# Side-chain changes in a minibinder against an Empedobacter tail assembly chaperone

## The starting design

The starting design was a helical minibinder of 71 residues, set against a tail assembly chaperone from Empedobacter, possibly represented by a single domain.

Target sequence: MSKNTVTPEQIQEWKDKHGDLFELPIEDKKLYLRAPKMNDFKAAMSALIKGGEVSYAETLSKLLAVGGDVEILMNDEYFSVIQREMQSLMNFDDPEIEVLSNGQRRFIINGKEVVVRKPTREDLRKADQQNPSNKPFITQEKLFDLIKIKADDFFSDKDNAEARFQLYKGIELIQKEKFGQLKKL

Starting binder sequence: RFDWFYYFAAEYYVEILAERRRRRRTSLDDLIRLLERFLSFFLRLFDDDDDDERRRFARFLYRLFRRRIFR

A model of the two together, with the target as the first chain:
């Protein structure tokens, strides 16, 4: 068996350790990547500042690689694919949102469930007040703590970017269900 | 797709720029160039027919930058 042949057992082992797994096939080679965490994107953004798009893609891909044909990372013939695919990881779907009979909202994200109530004005005010230093996502976490009715364990992982970004999007969407616009007379 | 990833990325990037400003390590002109690099990078992720979303993201980013740099 070649050194680069990845078995179903190895794939399952990576899934158990890292969660969701991505396969990137290029020609006859396959690179395996874990799902990005919030800190991975932070490191990639720092690299973007220093070295631009090239450094973003290089940094993110090296952080996420878990195995397979890892020489793909260093092959300039494949780098345009790496750039495109590292950018595609920034796209997150909207959550499915169901309105429950009691007026609460259920989000379905990656097959997992969270139930929240609609935020009140006081919930929003309290969440803002608990983030006086205006640090990223503190307000959003405090708001979730205030309105959460129940959540699958999937949502306890604050480092899971997909779970967090889709959760926050769901909470935003339920706040913006109505439309209105000022008209100057 | 102007979603929470874009808010996360913008907040984090602008915070780094603000820290460089506070430490006097980077001129305002250089900070603007870095902001425009970030904007150019992210605007390519929008579909061609998302002009409204591109404009909204650009307005958000510049407003955030002004609040953090000139506060």
């Amino acid at each position: 068996m070649s050194k680069n042949t990845v078995t179903p057992e190895q794939i399952q082992e990576w899934k158990d350790k890292h969660g969701d797994l991505f396969e990137l096939p290029i020609e006859d080679k396959k690179l395996y990547l874990r799902a990005p965490k919030m800190n991975d994107f932070k490191a990639a953004m720092s690299a973007l500042i220093k070295g631009g798009e090239v450094s973003y893609a290089e940094t993110l891909s090296k952080l996420l690689a878990v195995g397979g044909d890892v020489e793909i990372l260093m092959n300039d013939e494949y780098f345009s694919v790496i750039q495109r695919e590292m950018q595609s990881l920034m796209n997150f779907d909207d959550p499915e949102i169901e309105v429950l009979s009691n007026g609460q909202r259920r989000f379905i994200i990656n097959g997992k469930e969270v139930v929240v109530r609609k935020p009140t004005r006081e919930d929003l005010r309290k969440a803002d007040q608990q983030n006086p230093s205006n640090k990223p996502f503190i307000t959003q976490e405090k708001l979730f703590d205030l309105i959460k009715i129940k959540a699958d364990d999937f949502f306890s992982d604050k480092d899971n970017a997909e779970a967090r970004f889709q959760l926050y999007k769901g909470i935003e969407l339920i706040q913006k269900e109505k439309f209105g616009q000022l008209k100057k007379l | 797709r102007f979603d929470w990833f874009y808010y996360f990325a913008a907040e984090y990037y602008v915070e780094i720029l603000a820290e460089r400003r506070r430490r006097r390590r980077t001129s305002l002109d250089d900070l603007i160039r870095l902001l425009e690099r970030f904007l150019s990078f992210f605007l390519r992720l929008f579909d061609d027919d998302d002009d409204d979303e591109r404009r909204r993201f650009a307005r958000f980013l510049y407003r955030l930058f002004r609040r953090r740099i000139f506060r």

All structures and outcomes were computed rather than measured, with each effect judged by comparing predicted interfaces.

The binder's first helix laid Trp4, Phe5 and Phe8 against a largely aromatic target surface that included Phe41, Phe137 and Phe165. Further along, binder Tyr12, Tyr13 and Ile16 covered the target helix bearing Met45 and Ile49. From the binder's second helix, Phe41, Phe42 and Leu45 gathered around target Met90, while Arg44 paired with target Glu53.

Every change below is to the binder, and each trial was compared with the working design, the best obtained up to that point.

## Trial 1: Phe8→Tyr

The Phe8→Tyr variant was predicted to engage the target far less strongly than the starting design. Phe8 had nestled among target Met38, Phe41, Lys42, Phe137 and Phe165, whereas the variant could not be placed reliably. A hydroxyl may be costly to accommodate in such mostly nonpolar surroundings.

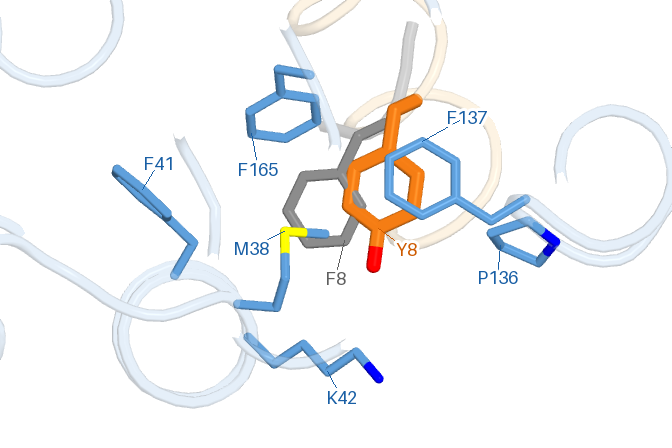
Phe8→Tyr near target Met38, Phe41, Phe137 and Phe165, with the old side chain gray, the new one orange and target residues blue. These views use one predicted model apiece and draw its polar contacts as dashes; a bond that most other predictions lack is treated as absent in the text.

## Trial 2: Tyr12→Asn, Phe41→Leu and Arg68→Lys

Following Tyr12→Asn, Phe41→Leu and Arg68→Lys, predicted binding was much weaker, and no dependable arrangement emerged. Tyr12 had covered target Lys42 and Met45 and hydrogen-bonded to Ser46. Binder Phe41 had spanned target Leu48, Glu53, Tyr56, Gln87 and Met90, while Arg68 had no lasting contact. Losing both rings plausibly removed much packing, but the changes could not be separated.

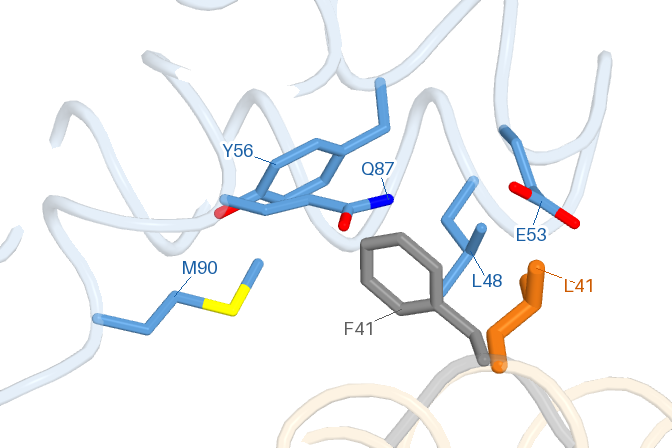
Phe41→Leu overlaid on the earlier pose, near target Leu48, Tyr56 and Met90.

## Trial 3: Phe5→Leu, Leu34→Ala and Arg44→Glu

With Phe5→Leu, Leu34→Ala and Arg44→Glu, predicted binding moved sharply downward and the binder's position became uncertain. Phe5 had rested against target Phe41, Met90, Phe92 and Phe165, and Leu34 against target Ile49. Both became smaller, and the partner of target Glu53 became negative, so any of the three could have contributed.

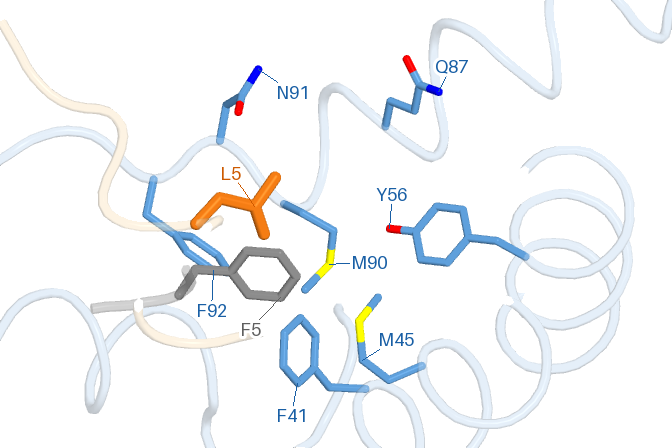
Phe5→Leu near target Phe41, Met90 and Phe92.

## Trial 4: Ile16→Leu

Ile16→Leu was expected to improve binding, and it entered the working design. Isoleucine had touched target Ile49, and leucine reached Ser46 as well, although binder Tyr12 lost its hydrogen bond to that serine. Leucine branches farther from the backbone and generally suits helices better, which may have helped it fit.

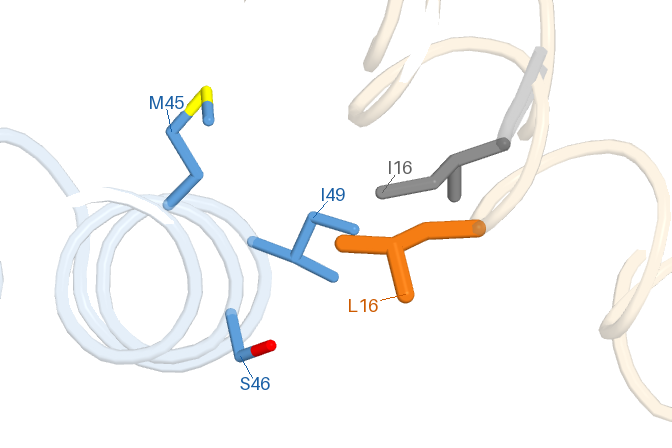
Ile16→Leu beside target Met45, Ser46 and Ile49.

## Trial 5: Phe42→Trp and Arg44→Lys

In the Phe42→Trp and Arg44→Lys variant, the binder's modelled hold was weaker. Tryptophan added target Met45 to the existing contact with Met90, and lysine kept the salt bridge to target Glu53. These contacts did not explain the decline.

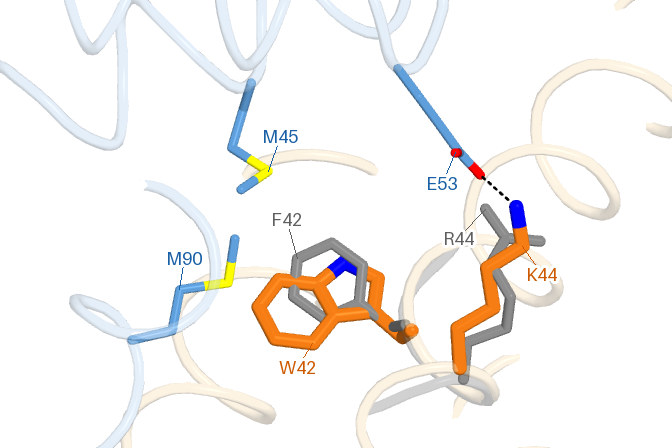
Phe42→Trp and Arg44→Lys with target Met45, Glu53 and Met90.

## Trial 6: Asp30→Glu and Arg37→Gln

The variant carrying Asp30→Glu and Arg37→Gln was predicted to engage the target more strongly, and both changes were carried forward. Position 30 made no stable contact in either form. Arg37 had hydrogen-bonded to the backbone of target Leu48 and Ile49 and lain against Gly52, whereas glutamine only grazed Leu48 and Gly52. The gain thus came despite lost contacts, and its source remained unclear.

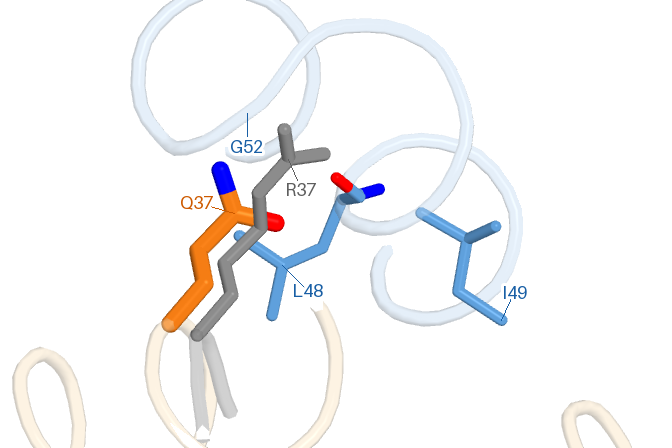
Arg37→Gln near target Leu48, Ile49 and Gly52.

## Trial 7: Phe5→Leu, Tyr12→Val and Phe38→Tyr

After Phe5→Leu, Tyr12→Val and Phe38→Tyr, the binder was predicted to bind far more weakly and could not be positioned with confidence. Phe38 had only brushed target Met45 and Leu48. Removing the rings that covered target Phe165 (from position 5) and Met45 (from position 12) seemed a likelier cause, though neither was tested alone.

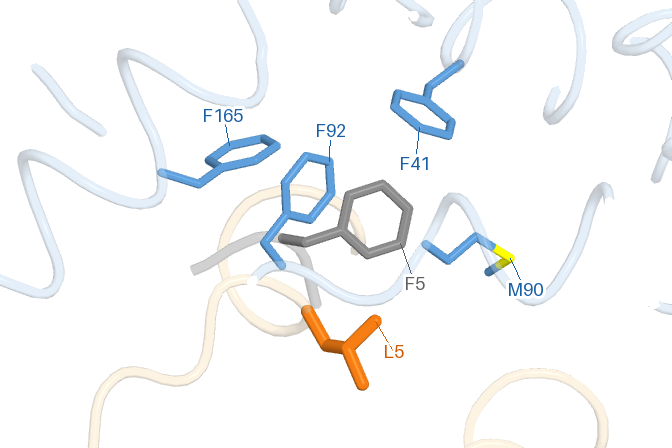
Phe5→Leu overlaid on the earlier pose, among target Phe41, Met90, Phe92 and Phe165.

## Trial 8: Tyr6→His, Phe8→Tyr and Phe42→Ile

For Tyr6→His, Phe8→Tyr and Phe42→Ile, the predicted direction of binding was downward. His6 formed hydrogen bonds to target Asn91, which tyrosine had scarcely reached, and to the Met90 backbone. Ile42 kept the contact with Met90. Tyr8, however, gained target Pro136 while losing Phe41, Lys42 and Met45, and binder Trp4 lost its hydrogen bond to target Glu172. This again suggested a poor fit for tyrosine at position 8, although here the complex still formed in the model.

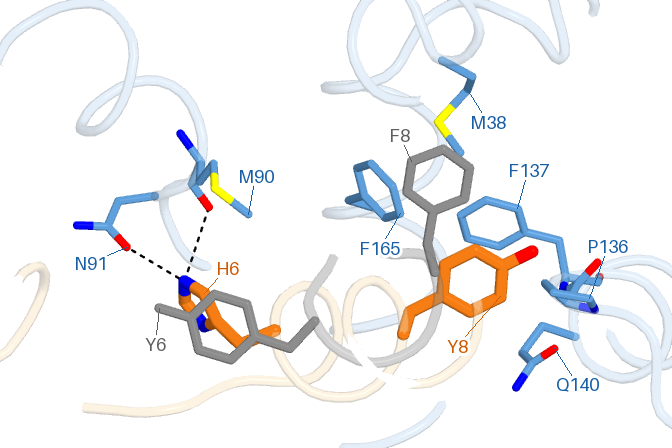
Phe8→Tyr and Tyr6→His with target Met38, Met90, Asn91, Phe137 and Phe165.

## Trial 9: Tyr7→Ile, Ile32→Arg and Phe60→Tyr

Together, Tyr7→Ile, Ile32→Arg and Phe60→Tyr were expected to improve binding, and all three joined the working design. Tyr7 had leaned on target Pro136 and Phe137, which isoleucine hardly touched. Positions 32 and 60 stayed clear of the target. More polar residues there may have suited the binder's own structure, but the contacts offered no explanation.

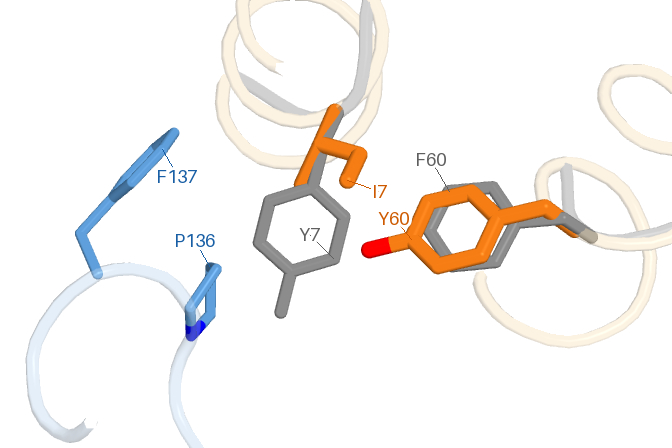
Tyr7→Ile and Phe60→Tyr, with target Pro136 and Phe137.

## Trial 10: Arg68→Asp

In the Arg68→Asp variant, the predicted hold on the target was much weaker. Neither residue made a persistent target contact from this site in the third helix. The effect was presumably indirect, perhaps because aspartate forms helices poorly and a negative charge is unfavorable near a helix's C-terminus.

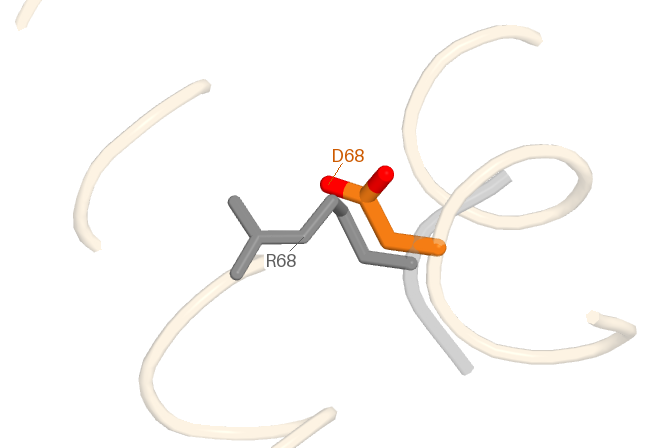
Arg68→Asp, with no target residue close enough to be drawn.

## Trial 11: Phe5→Tyr, Glu11→Thr and Phe41→His

The Phe5→Tyr, Glu11→Thr and Phe41→His variant was predicted to engage the target far less strongly, with no trustworthy placement. Glu11 had lain against target Pro136, and both binder phenylalanines had flanked target Met90. More polar rings may have suited that hydrophobic surface poorly, though no single change could be blamed.

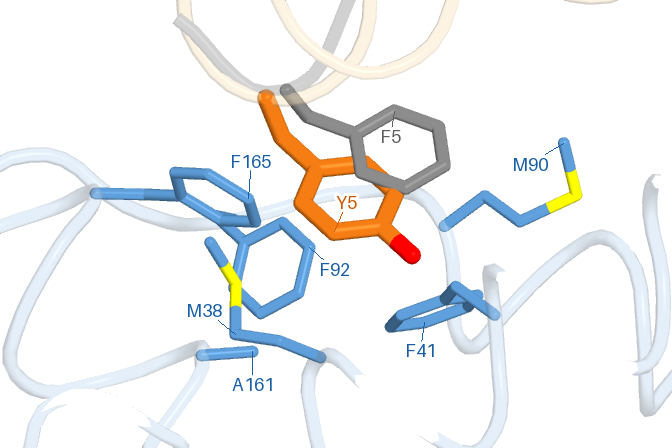
Phe5→Tyr overlaid on the earlier pose, near target Phe41, Met90, Phe92 and Phe165.

## Trial 12: Leu34→Asp

Following Leu34→Asp, the binder was predicted to bind more weakly. Both residues made only glancing contact with target Ile49, so the contacts explained little. Aspartate may have unsettled the second helix or placed a charge too near nonpolar side chains.

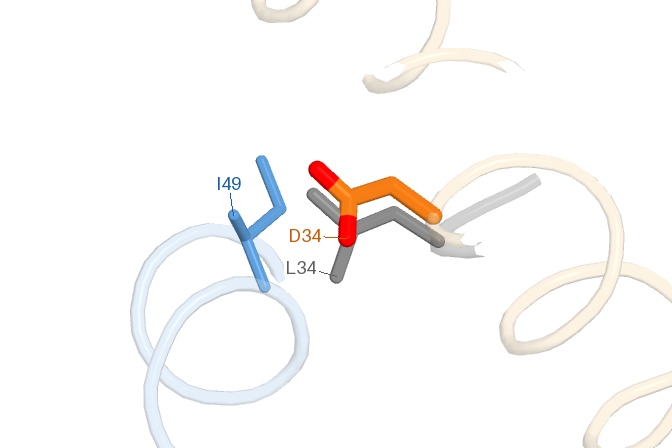
Leu34→Asp beside target Ile49.

## Trial 13: Arg44→Met

Arg44→Met sent predicted binding steeply downward. Arginine had formed a salt bridge with target Glu53, which methionine merely skimmed. Because methionine is also long and flexible, the missing positive charge was the likely cause.

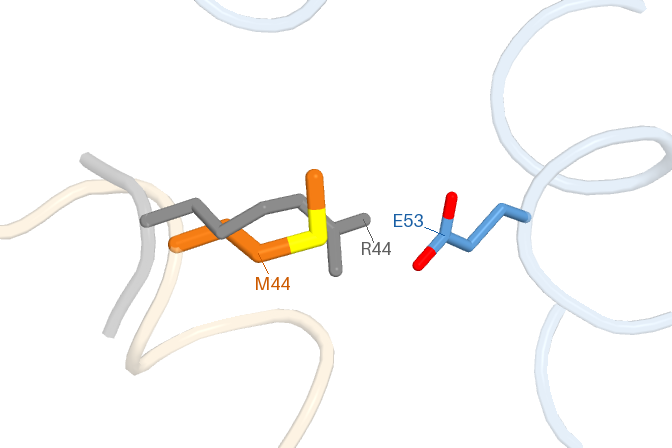
Arg44→Met facing target Glu53.

## Trial 14: Arg23→Asn and Arg66→Glu

Arg23→Asn and Arg66→Glu were expected to leave binding about as it was, and they were not retained. Neither position held a target contact before or after. Elsewhere, binder Gln37 gained a hydrogen bond to the target Leu48 backbone, without evident benefit.

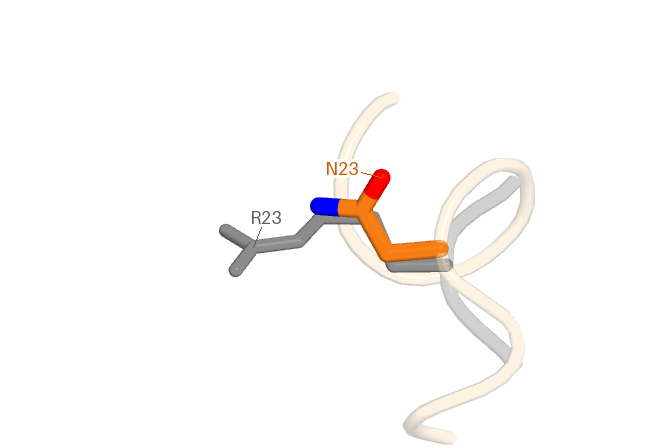
Arg23→Asn, with no target residue near enough to appear.

## Trial 15: Trp4→Asn, Phe8→Met and Tyr13→Arg

With Trp4→Asn, Phe8→Met and Tyr13→Arg, the modelled hold was far weaker and the binding arrangement was unresolved. Trp4 and Phe8 had shared target Phe137 and Phe165, and Tyr13 had covered target Met45, Leu48 and Ile49. Their joint removal probably stripped too much aromatic surface from the first helix.

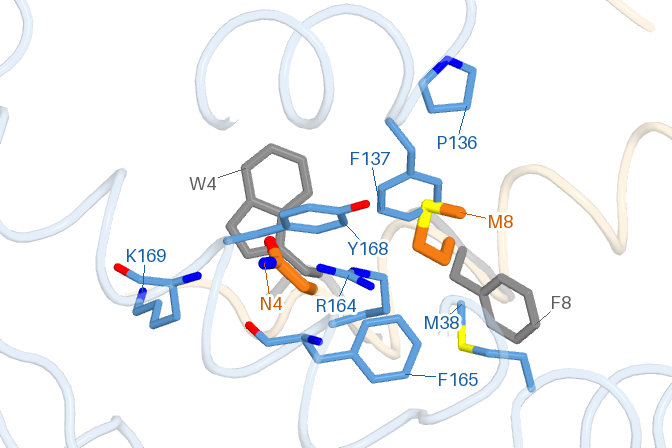
Trp4→Asn and Phe8→Met overlaid on the earlier pose, near target Met38, Phe137, Phe165 and Tyr168.

## Trial 16: Arg20→Leu and Arg23→Asn

The Arg20→Leu and Arg23→Asn variant was predicted to engage the target about as strongly as the working design, which was kept. Arg20 had rested on target Ile49 and leucine only just reached it, while position 23 remained out of contact. This end of the first helix appeared tolerant.

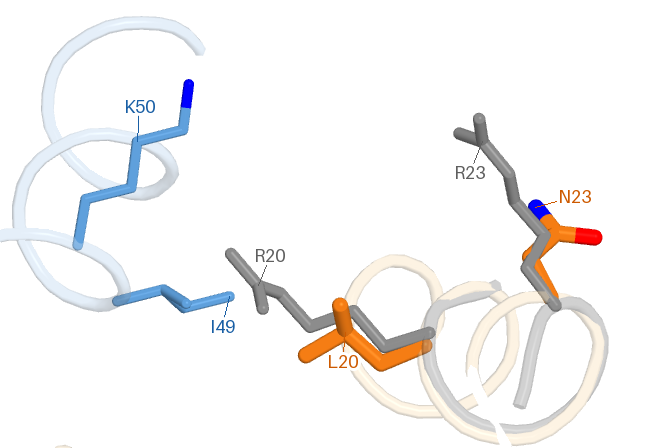
Arg20→Leu and Arg23→Asn near target Ile49 and Lys50.

## Trial 17: Trp4→Pro

After Trp4→Pro, predicted binding was weaker. Proline still met target Phe165, Tyr168 and Lys169, but lost Phe137, Gln140 and the hydrogen bond to Glu172. The small ring has neither the reach nor the NH donor of an indole, and a new salt bridge from binder Glu15 to target Lys135 apparently did not compensate.

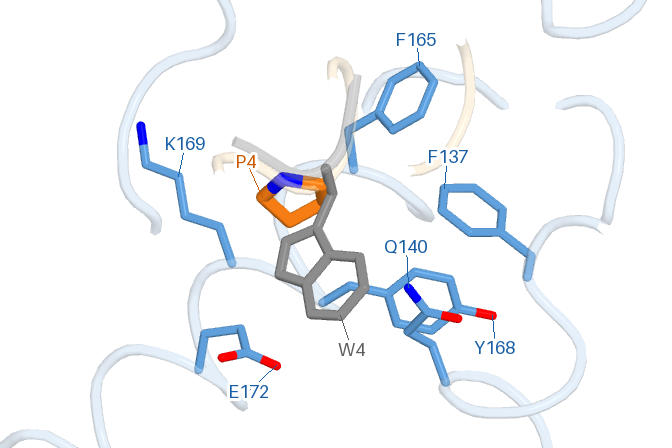
Trp4→Pro among target Phe137, Gln140, Phe165, Tyr168, Lys169 and Glu172.

## Trial 18: Arg44→Leu

For Arg44→Leu, the predicted direction was strongly downward, and no credible bound arrangement was found. Leucine could not reproduce the salt bridge to target Glu53. As with methionine, a hydrophobic side chain seemed no substitute for the charge pair.

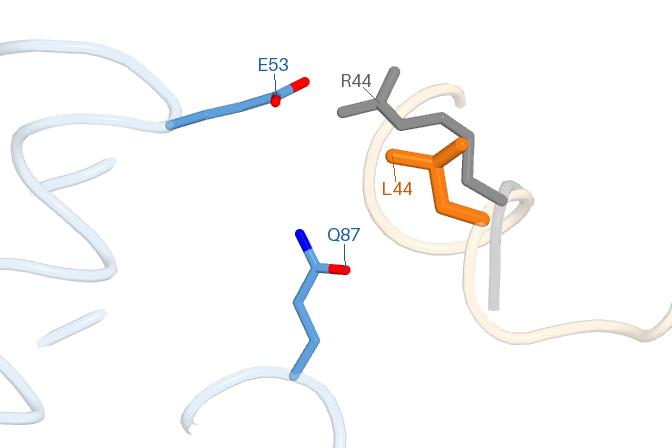
Arg44→Leu overlaid on the earlier pose, near target Glu53 and Gln87.

## The resulting design

The best design overall was that of trial 9, which combined Tyr7→Ile, Ile16→Leu, Asp30→Glu, Ile32→Arg, Arg37→Gln and Phe60→Tyr. It was predicted to bind far better than the starting design, with a confidently modelled interface that also included a salt bridge from binder Arg1 to target Asp94.

Final binder sequence: RFDWFYIFAAEYYVELLAERRRRRRTSLDELRRLLEQFLSFFLRLFDDDDDDERRRFARYLYRLFRRRIFR

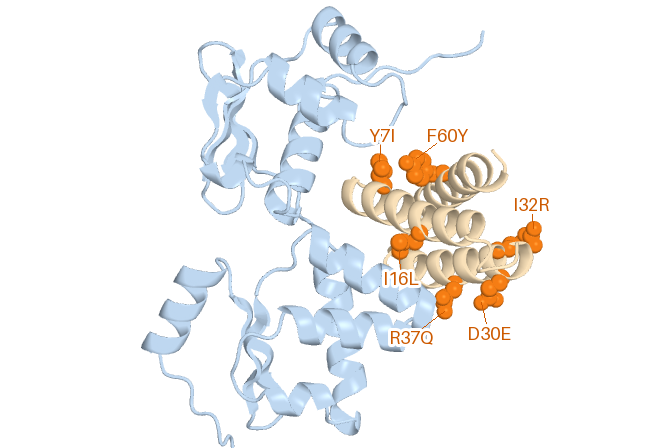
The whole final complex, with the target pale blue, the binder pale orange and side chains that differ from the start as orange spheres.

## What the target wants from a binder

The predictions favored an aromatic first helix on the binder. Tryptophan suited position 4, spanning target Phe137 to Tyr168 and bonding to Glu172, and phenylalanine was preferred to tyrosine at position 8. Binder Phe5, Tyr12, Tyr13, Phe41 and Phe42 also appeared worth keeping over the surface around target Met45 and Met90, although they were only ever changed in combinations.

Binder position 44 favored a positive charge opposite target Glu53, with arginine the best-supported choice. Leucine was preferred to isoleucine at position 16, against target Ser46 and Ile49. The other gains came from grouped changes at the margin of the interface or away from it, and binder positions 20, 23 and 66 tolerated the substitutions tried.

The predictions argued against shrinking the central aromatic residues or making them more polar, against hydrophobic residues at position 44, and against aspartate at positions 34 and 68, even though those two sites had little or no contact with the target.